User: How does this nanobody sit on its target, a Streptomyces ATP-binding protein?

Target: MTAGEARDTVRHLLDGHYAARGGPSGTEVADALLVTSELVTNANRHGGGLTAFSAHVVHGELMLQITDRSPLSPHVLEAERSTPGGFGWALASRLCRTLYVRPLPDGSGKTIVACLPL

Starting design: QVQLQESGGGLVQAGGSLRLSCAASGSDFELYAMGWYRQAPGKQREFVAISYRRLKFYAGSVKGRFTISRDNAKNTVYLQMNSLEPEDTAVYYCNVLSMYGEYWGQGTQVTVSA

Co-folded model of the target and the binder:
């Protein structure tokens, strides 16, 4: 899955969420799409490839789960590589209400869990 | 969609300053993440600085020397580069991340002589 495909998935989800709510009151959609793009880009460019992606609206927040093939933290990966979007973890840290890393039990990768206000 | 025009590059002696500009076309400029990457000969393109809303992020190698700013009325992002070193020699590329995609400028050369 590309960053573009992930953005489209999240945009479709948020369109449904806001359909009965008259739209976002601020920058919520822009923030969500930017964080989605950066975290998926990090997974594909620095995390050995995206292996799973999910997006859900839970209790008025967007919950993203991004799984890749690297057990290394996103902070370490950004420090080791210079590429477009190399600030993605720092950006997510500033925009997300909740952000953490959940290593896969078998050591084959990690899941990033990000929650953004809507 | 988004068209980018960079300017402000050039030749400068070590210790000097330059200011780069990048004008963007399109609407919703204040919702864009805009910034700068650079590529030295034989190296991979690297992050320099980015501005999104009131947030600013810098690469460690430029923090304290470079300042990113934006003027939403002019749809323009600026990079003030002070205390330039020969290691800052590179092509500097404007980068825009929007809700719809990522866009790159053509690049502007910055050369810092010893």
């Amino acid at each position: 899955m590309t960053a573009g495909e992930a953005r489209d998935t999240v945009r479709h989800l948020l369109d449904g969420h806001y359909a009965a709510r008259g739209g976002p009151s601020g920058t919520e959609v822009a923030d969500a799409l930017l964080v989605t793009s950066e975290l998926v880009t990090n997974a594909n460019r620095h995390g050995g490839g995206l292996t799973a992606f999910s997006a859900h609206v839970v209790h008025g927040e967007l919950m993203l789960q991004i799984t890749d093939r690297s057990p290394l933290s996103p902070h370490v990966l950004e420090a080791e590589r210079s590429t477009p979007g190399g600030f993605g973890w720092a950006l997510a840290s500033r925009l997300c209400r909740t952000l953490y890393v959940r290593p896969l039990p078998d050591g084959s990768g990690k899941t990033i869990v990000a929650c953004l206000p809507l | 969609q988004v068209q980018l025009q960079e300017s402000g590059g050039g030749l400068v002696q070590a210790g000097g300053s330059l200011r780069l500009s990048c004008a963007a076309s399109g609407s919703d400029f204040e919702l864009y993440a805009m910034g700068w990457y650079r590529q030295a000969p034989g190296k991979q393109r690297e992050f320099v600085a980015i501005s999104y809303r009131r947030l600013k992020f810098y690469a460690g190698s430029v923090k304290g020397r470079f300042t990113i700013s934006r003027d939403n009325a002019k749809n323009t992002v600026y990079l003030q580069m002070n205390s330039l070193e020969p290691e800052d020699t590179a092509v500097y590329y404007c980068n825009v991340l929007s809700m719809y995609g990522e866009y790159w400028g053509q690049g502007t050369q910055v050369t810092v002589s010893a």

Advisor: The structures and all effects on binding are computed predictions, not measurements. In the binder's CDR2, Y52 hydrogen-bonds to target D31, R53 forms a salt bridge with it, and F57 lies against target F87, A90, L91 and R94. CDR3 reaches target R11, L34 and E38, while the framework meets the loop around target P84.

User: What happens with A to D at position 33 and I to L at position 50?

Advisor: The predicted loss is large, with no reliable pose. Binder A33 originally touches target L34, and I50 meets target F87. Burying a charge beside leucine may be costly, but neither change is isolated.

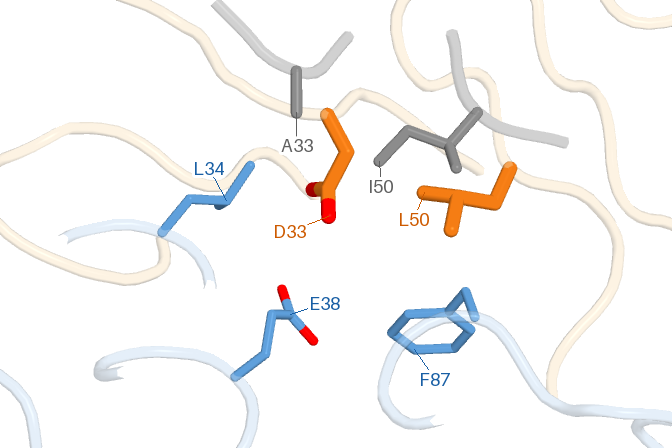
A to D at position 33 and I to L at position 50 (old gray, new orange), with target L34, E38 and F87 (blue). Each close-up shows one of several predicted models, with close polar atoms joined by dashes; some don't hold up in repeat predictions, and the text doesn't count them.

User: And L to I at position 55 with Y to S at position 100?

Advisor: Predicted affinity is essentially unchanged, so the baseline stays. I55 keeps target R94 and L95 and adds L91, while S100 gives up target R11.

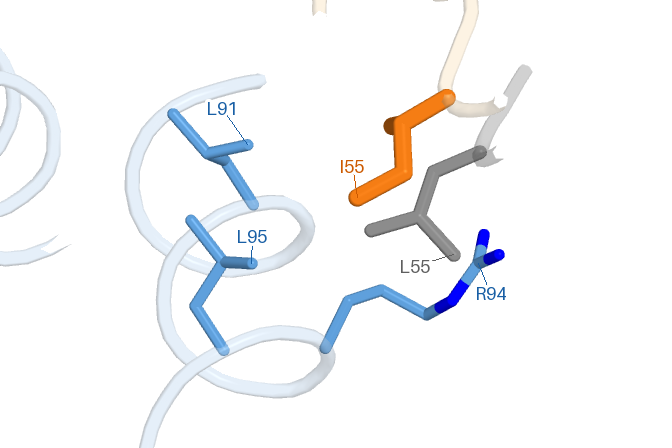
L to I at position 55, with target L91, R94 and L95.

User: L to F at position 31 and Y to F at position 52?

Advisor: This variant is a far poorer predicted binder, with no dependable placement. Binder L31 only grazes the target, whereas Y52 hydrogen-bonds to target D31, so the missing hydroxyl is the likelier cause.

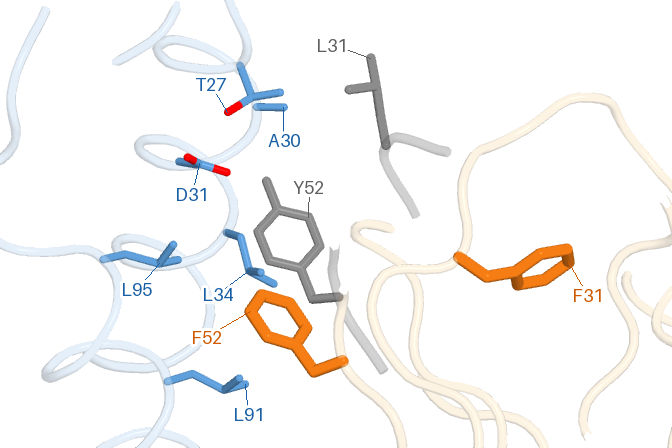
Y to F at position 52 and L to F at position 31, with target T27, D31 and L34.

User: F to L at position 57 and E to Q at position 102?

Advisor: These are expected to reduce affinity. Of the ring's target partners, L57 keeps only A90. Q102 gains a hydrogen bond to the backbone of target G85, apparently too little compensation.

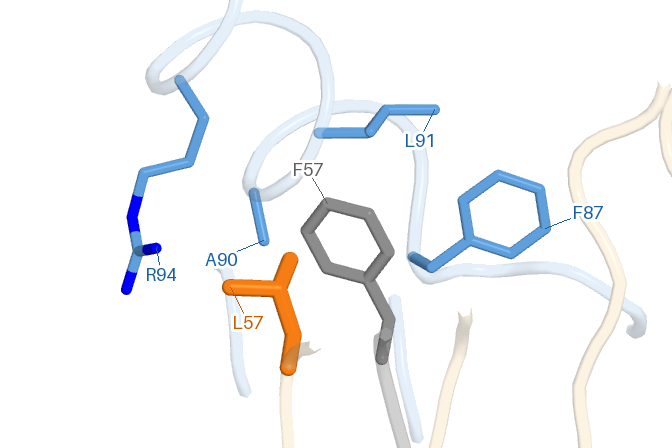
F to L at position 57, with target F87, A90, L91 and R94.

User: What about Y to V at position 100 and G to F at position 101?

Advisor: The predicted effect is strongly negative, and the pose is uncertain. In the baseline, Y100 rests on target R11 and G101 brushes target R7. A bulky ring may not fit where glycine sits.

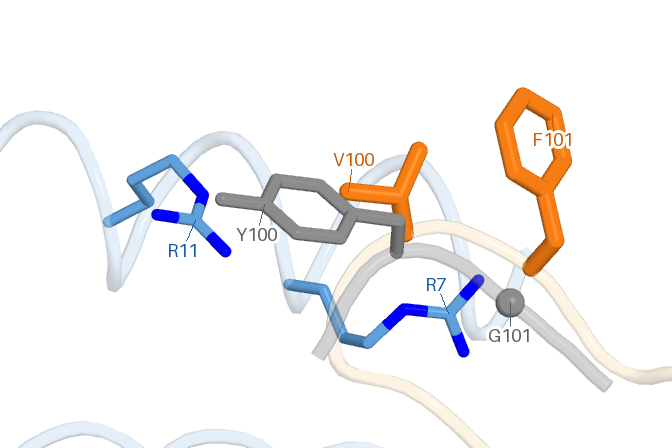
Y to V at position 100 and G to F at position 101, overlaid on the earlier pose, with target R7 and R11.

User: L to A at position 55 and F to G at position 57?

Advisor: Expected affinity falls sharply, and no convincing pose emerges. Both changes strip away side chains covering the target helix around R94, probably removing important hydrophobic packing.

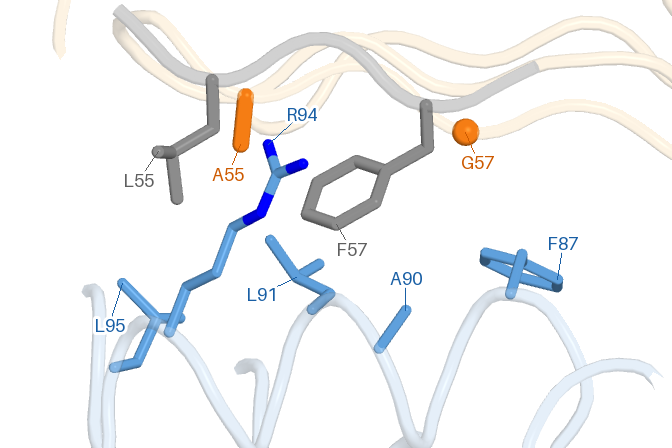
F to G at position 57 and L to A at position 55, with target F87, R94 and L95.

User: M to G at position 99 and Y to N at position 100?

Advisor: The predicted effect is neutral, so neither is kept. G99 loses target A30 and L33 but retains the backbone hydrogen bond to target R11, which N100 only skims. Both original side chains seem dispensable here.

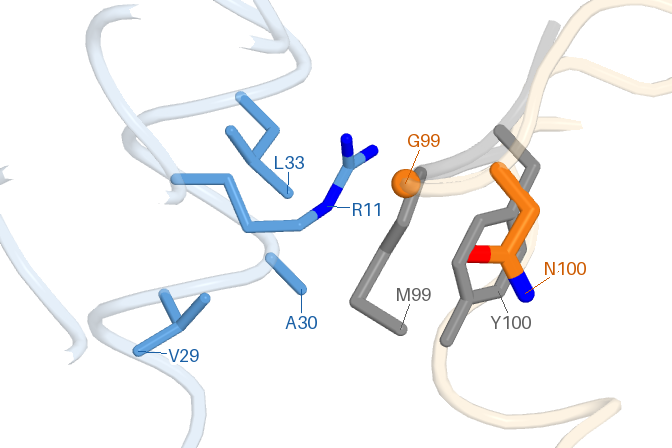
M to G at position 99 and Y to N at position 100, with target R11, A30 and L33.

User: L to I at position 31 and M to D at position 99?

Advisor: That is a predicted loss. I31 makes no stable contact, and D99 keeps only the backbone bond to target R11. The binder shifts, and its Y37 and W104 leave target P84. Since glycine is tolerated at 99, aspartate's charge may matter more than methionine's absence.

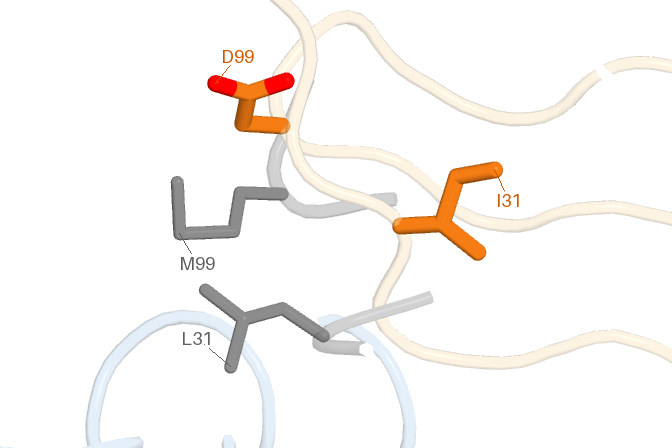
M to D at position 99 and L to I at position 31, with the old binder overlaid on the new pose.

User: How about L to V at position 55 and Y to T at position 100?

Advisor: Predicted binding is much weaker, without a trustworthy pose. Binder L55 normally meets target R94 and L95, and Y100 meets target R11. Those contacts don't explain the drop, given that isoleucine and serine are tolerated.

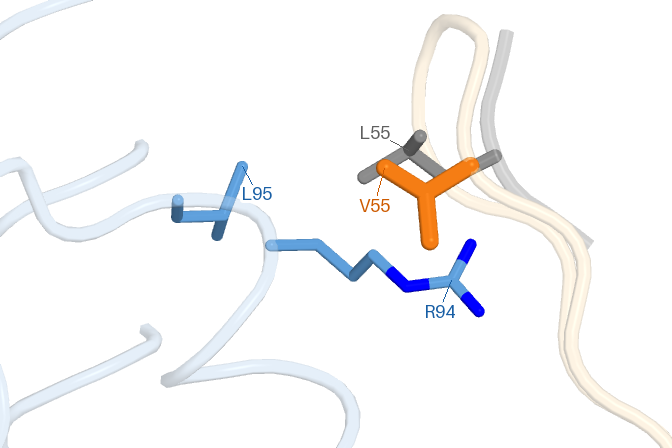
L to V at position 55, with target R94 and L95.

User: F to W at position 57 and G to F at position 101?

Advisor: The pair is expected to reduce affinity greatly, leaving no credible pose. Tryptophan may crowd the phenylalanine's site by target F87 and L91, but both variants carrying F101 fare badly, so either change could be responsible.

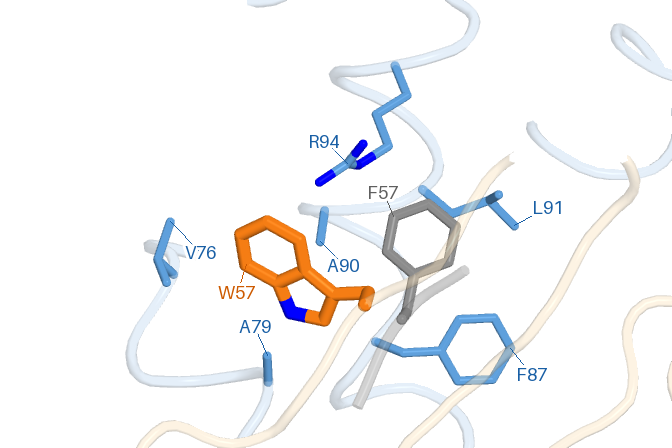
F to W at position 57, with target F87, A90, L91 and R94.

User: M to G at position 99 and Y to R at position 100?

Advisor: This is a better predicted binder and becomes the baseline. G99 keeps the backbone bond to target R11, which R100 hardly reaches. The pose shifts: binder Y32 and Y52 gain target A30, while binder Y37 leaves target P84 and G85. Only arginine distinguishes this from the neutral G99/N100 variant, though its own contacts don't explain the gain.

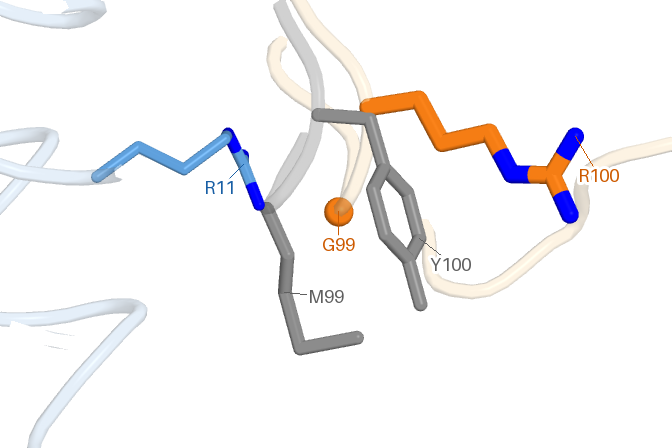
M to G at position 99 and Y to R at position 100, with target R11 and the old binder overlaid on the new pose.

User: L to K at position 97 and R to Y at position 100?

Advisor: These are expected to enhance affinity, and both carry forward. Where L97 touches target R7 and L34, K97 lies along target L34 and F87 and forms a salt bridge with E38. Lysine plausibly suits this greasy patch ending in an acid, although Y100 also regains packing against target R11.

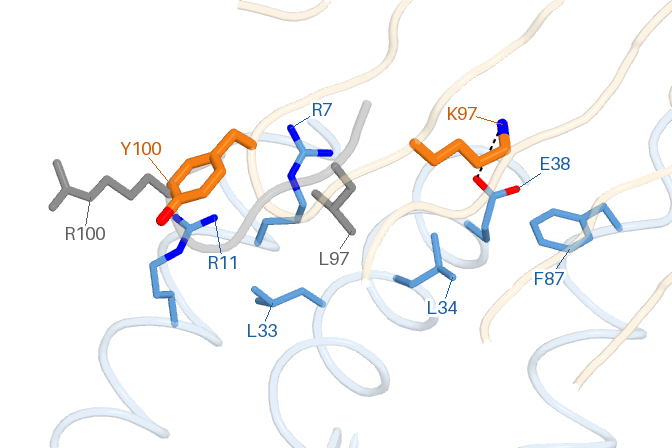
L to K at position 97 and R to Y at position 100, with target R11, L34, E38 and F87.

User: I to L at position 50 and L to I at position 55?

Advisor: The predicted effect is negative. L50 still meets target F87 and I55 adds target L95, so the contacts offer no explanation. The earlier tolerance of I55 tentatively implicates leucine's shape at 50.

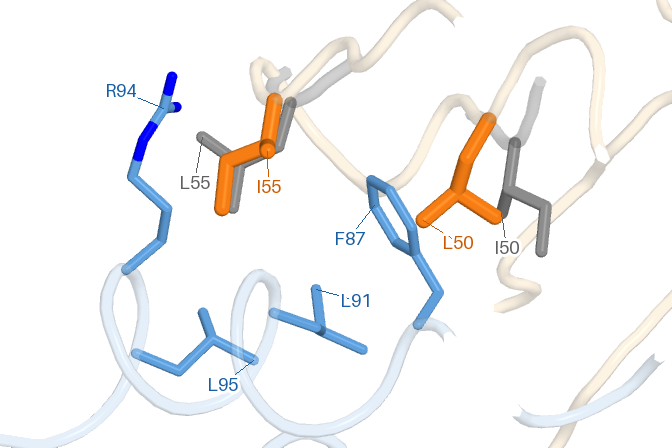
L to I at position 55 and I to L at position 50, with target F87, R94 and L95.

User: L to F at position 55 and F to V at position 57?

Advisor: This variant is a poorer predicted binder. F55 adds target L95, but V57 loses target L91 and R94. A ring at 55 apparently cannot replace one at 57.

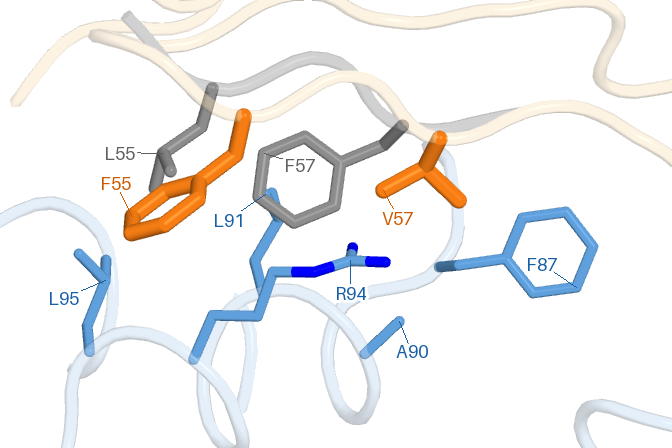
F to V at position 57 and L to F at position 55, with target L91, R94 and L95.

User: And R to K at position 53 with F to L at position 57?

Advisor: Predicted affinity drops. K53 preserves the salt bridge to target D31, while L57 loses target F87 and R94, again suggesting that the ring matters.

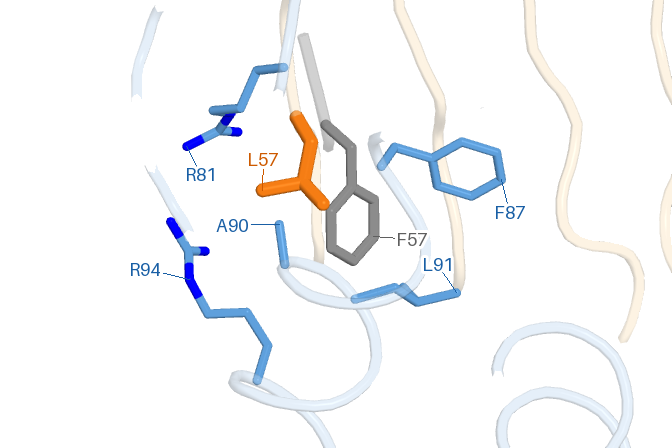
F to L at position 57, with target F87, A90, L91 and R94.

User: Y to N at position 52 and R to N at position 53?

Advisor: A large predicted loss follows, with no settled pose. Short, neutral asparagines probably cannot reproduce the hydrogen bonds and salt bridge that Y52 and R53 make with target D31.

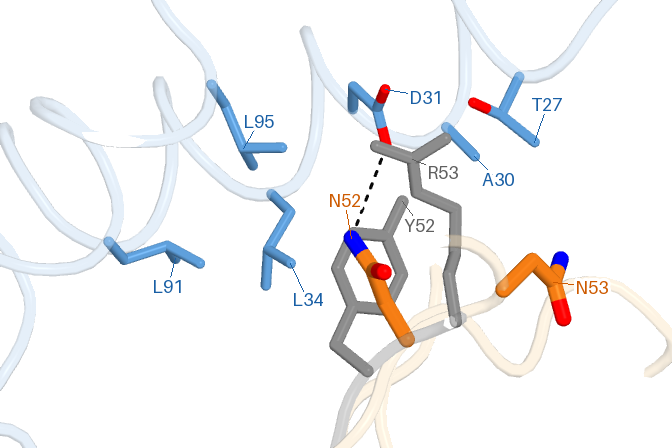
Y to N at position 52 and R to N at position 53, with target T27, D31 and L34.

User: Y to L at position 32 and S to T at position 98?

Advisor: The predicted effect is positive, and both join the baseline. Unlike Y32, L32 rests steadily on target A30, a nonpolar match. T98 loses serine's faint touch on target R7, while the backbone of binder Y100 gains a hydrogen bond to that arginine. Either change could contribute.

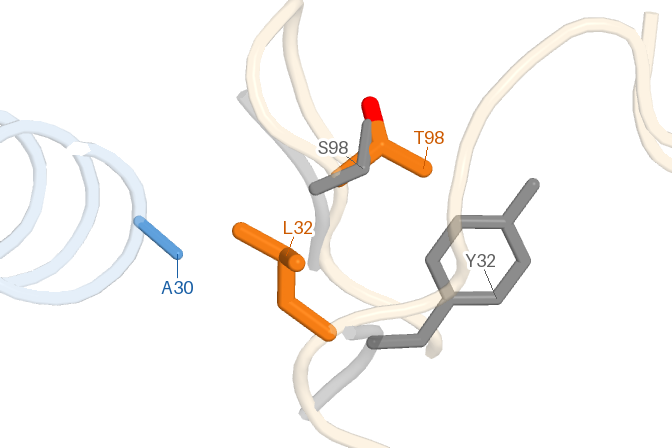
Y to L at position 32 and S to T at position 98, with target A30.

User: K to L at position 97 and G to L at position 99?

Advisor: Together they are expected to reduce affinity steeply. L97 cannot form the salt bridge to target E38, and as the pose shifts, binder positions 99 and 100 lose their backbone bonds to the target. Both lost charge and added bulk may contribute.

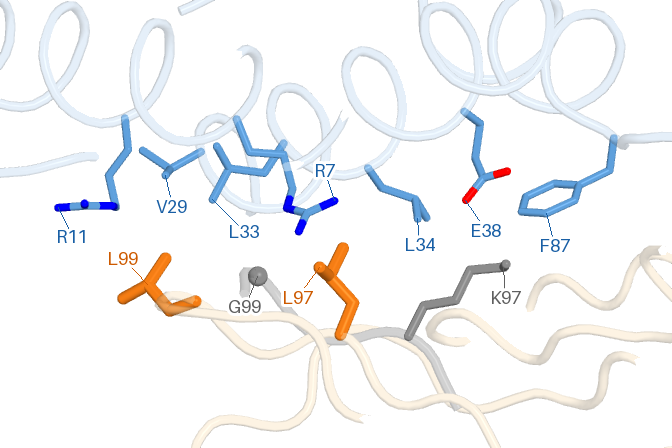
K to L at position 97 and G to L at position 99, with target R7, R11 and E38.

User: Which design comes out best?

Advisor: The one carrying L32, K97, T98 and G99, a far better predicted binder than the start, with a confidently modelled interface: QVQLQESGGGLVQAGGSLRLSCAASGSDFELLAMGWYRQAPGKQREFVAISYRRLKFYAGSVKGRFTISRDNAKNTVYLQMNSLEPEDTAVYYCNVKTGYGEYWGQGTQVTVSA

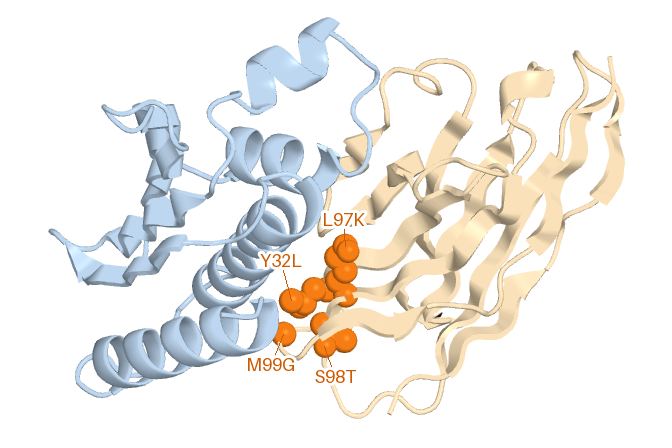
The final complex, with the target pale blue, the binder pale orange and side chains differing from the start as orange spheres.

User: What does this target want from a binder?

Advisor: The changes come in pairs, so individual roles are inferred. In CDR2, the predictions favor tyrosine at 52 and a positive side chain at 53 around target D31, isoleucine at 50 against target F87, and phenylalanine at 57 across target F87, A90, L91 and R94. Elsewhere they favor leucine at 32 on target A30, lysine at 97 reaching target E38, and glycine at 99 in a loop whose backbone bonds to target R7 and R11. Position 100 accepts several side chains.

The predictions disfavor variants with aspartate at binder position 33 or 99, a bulky ring at 101, a smaller or larger residue at 57, or weakened hydrogen bonding to target D31.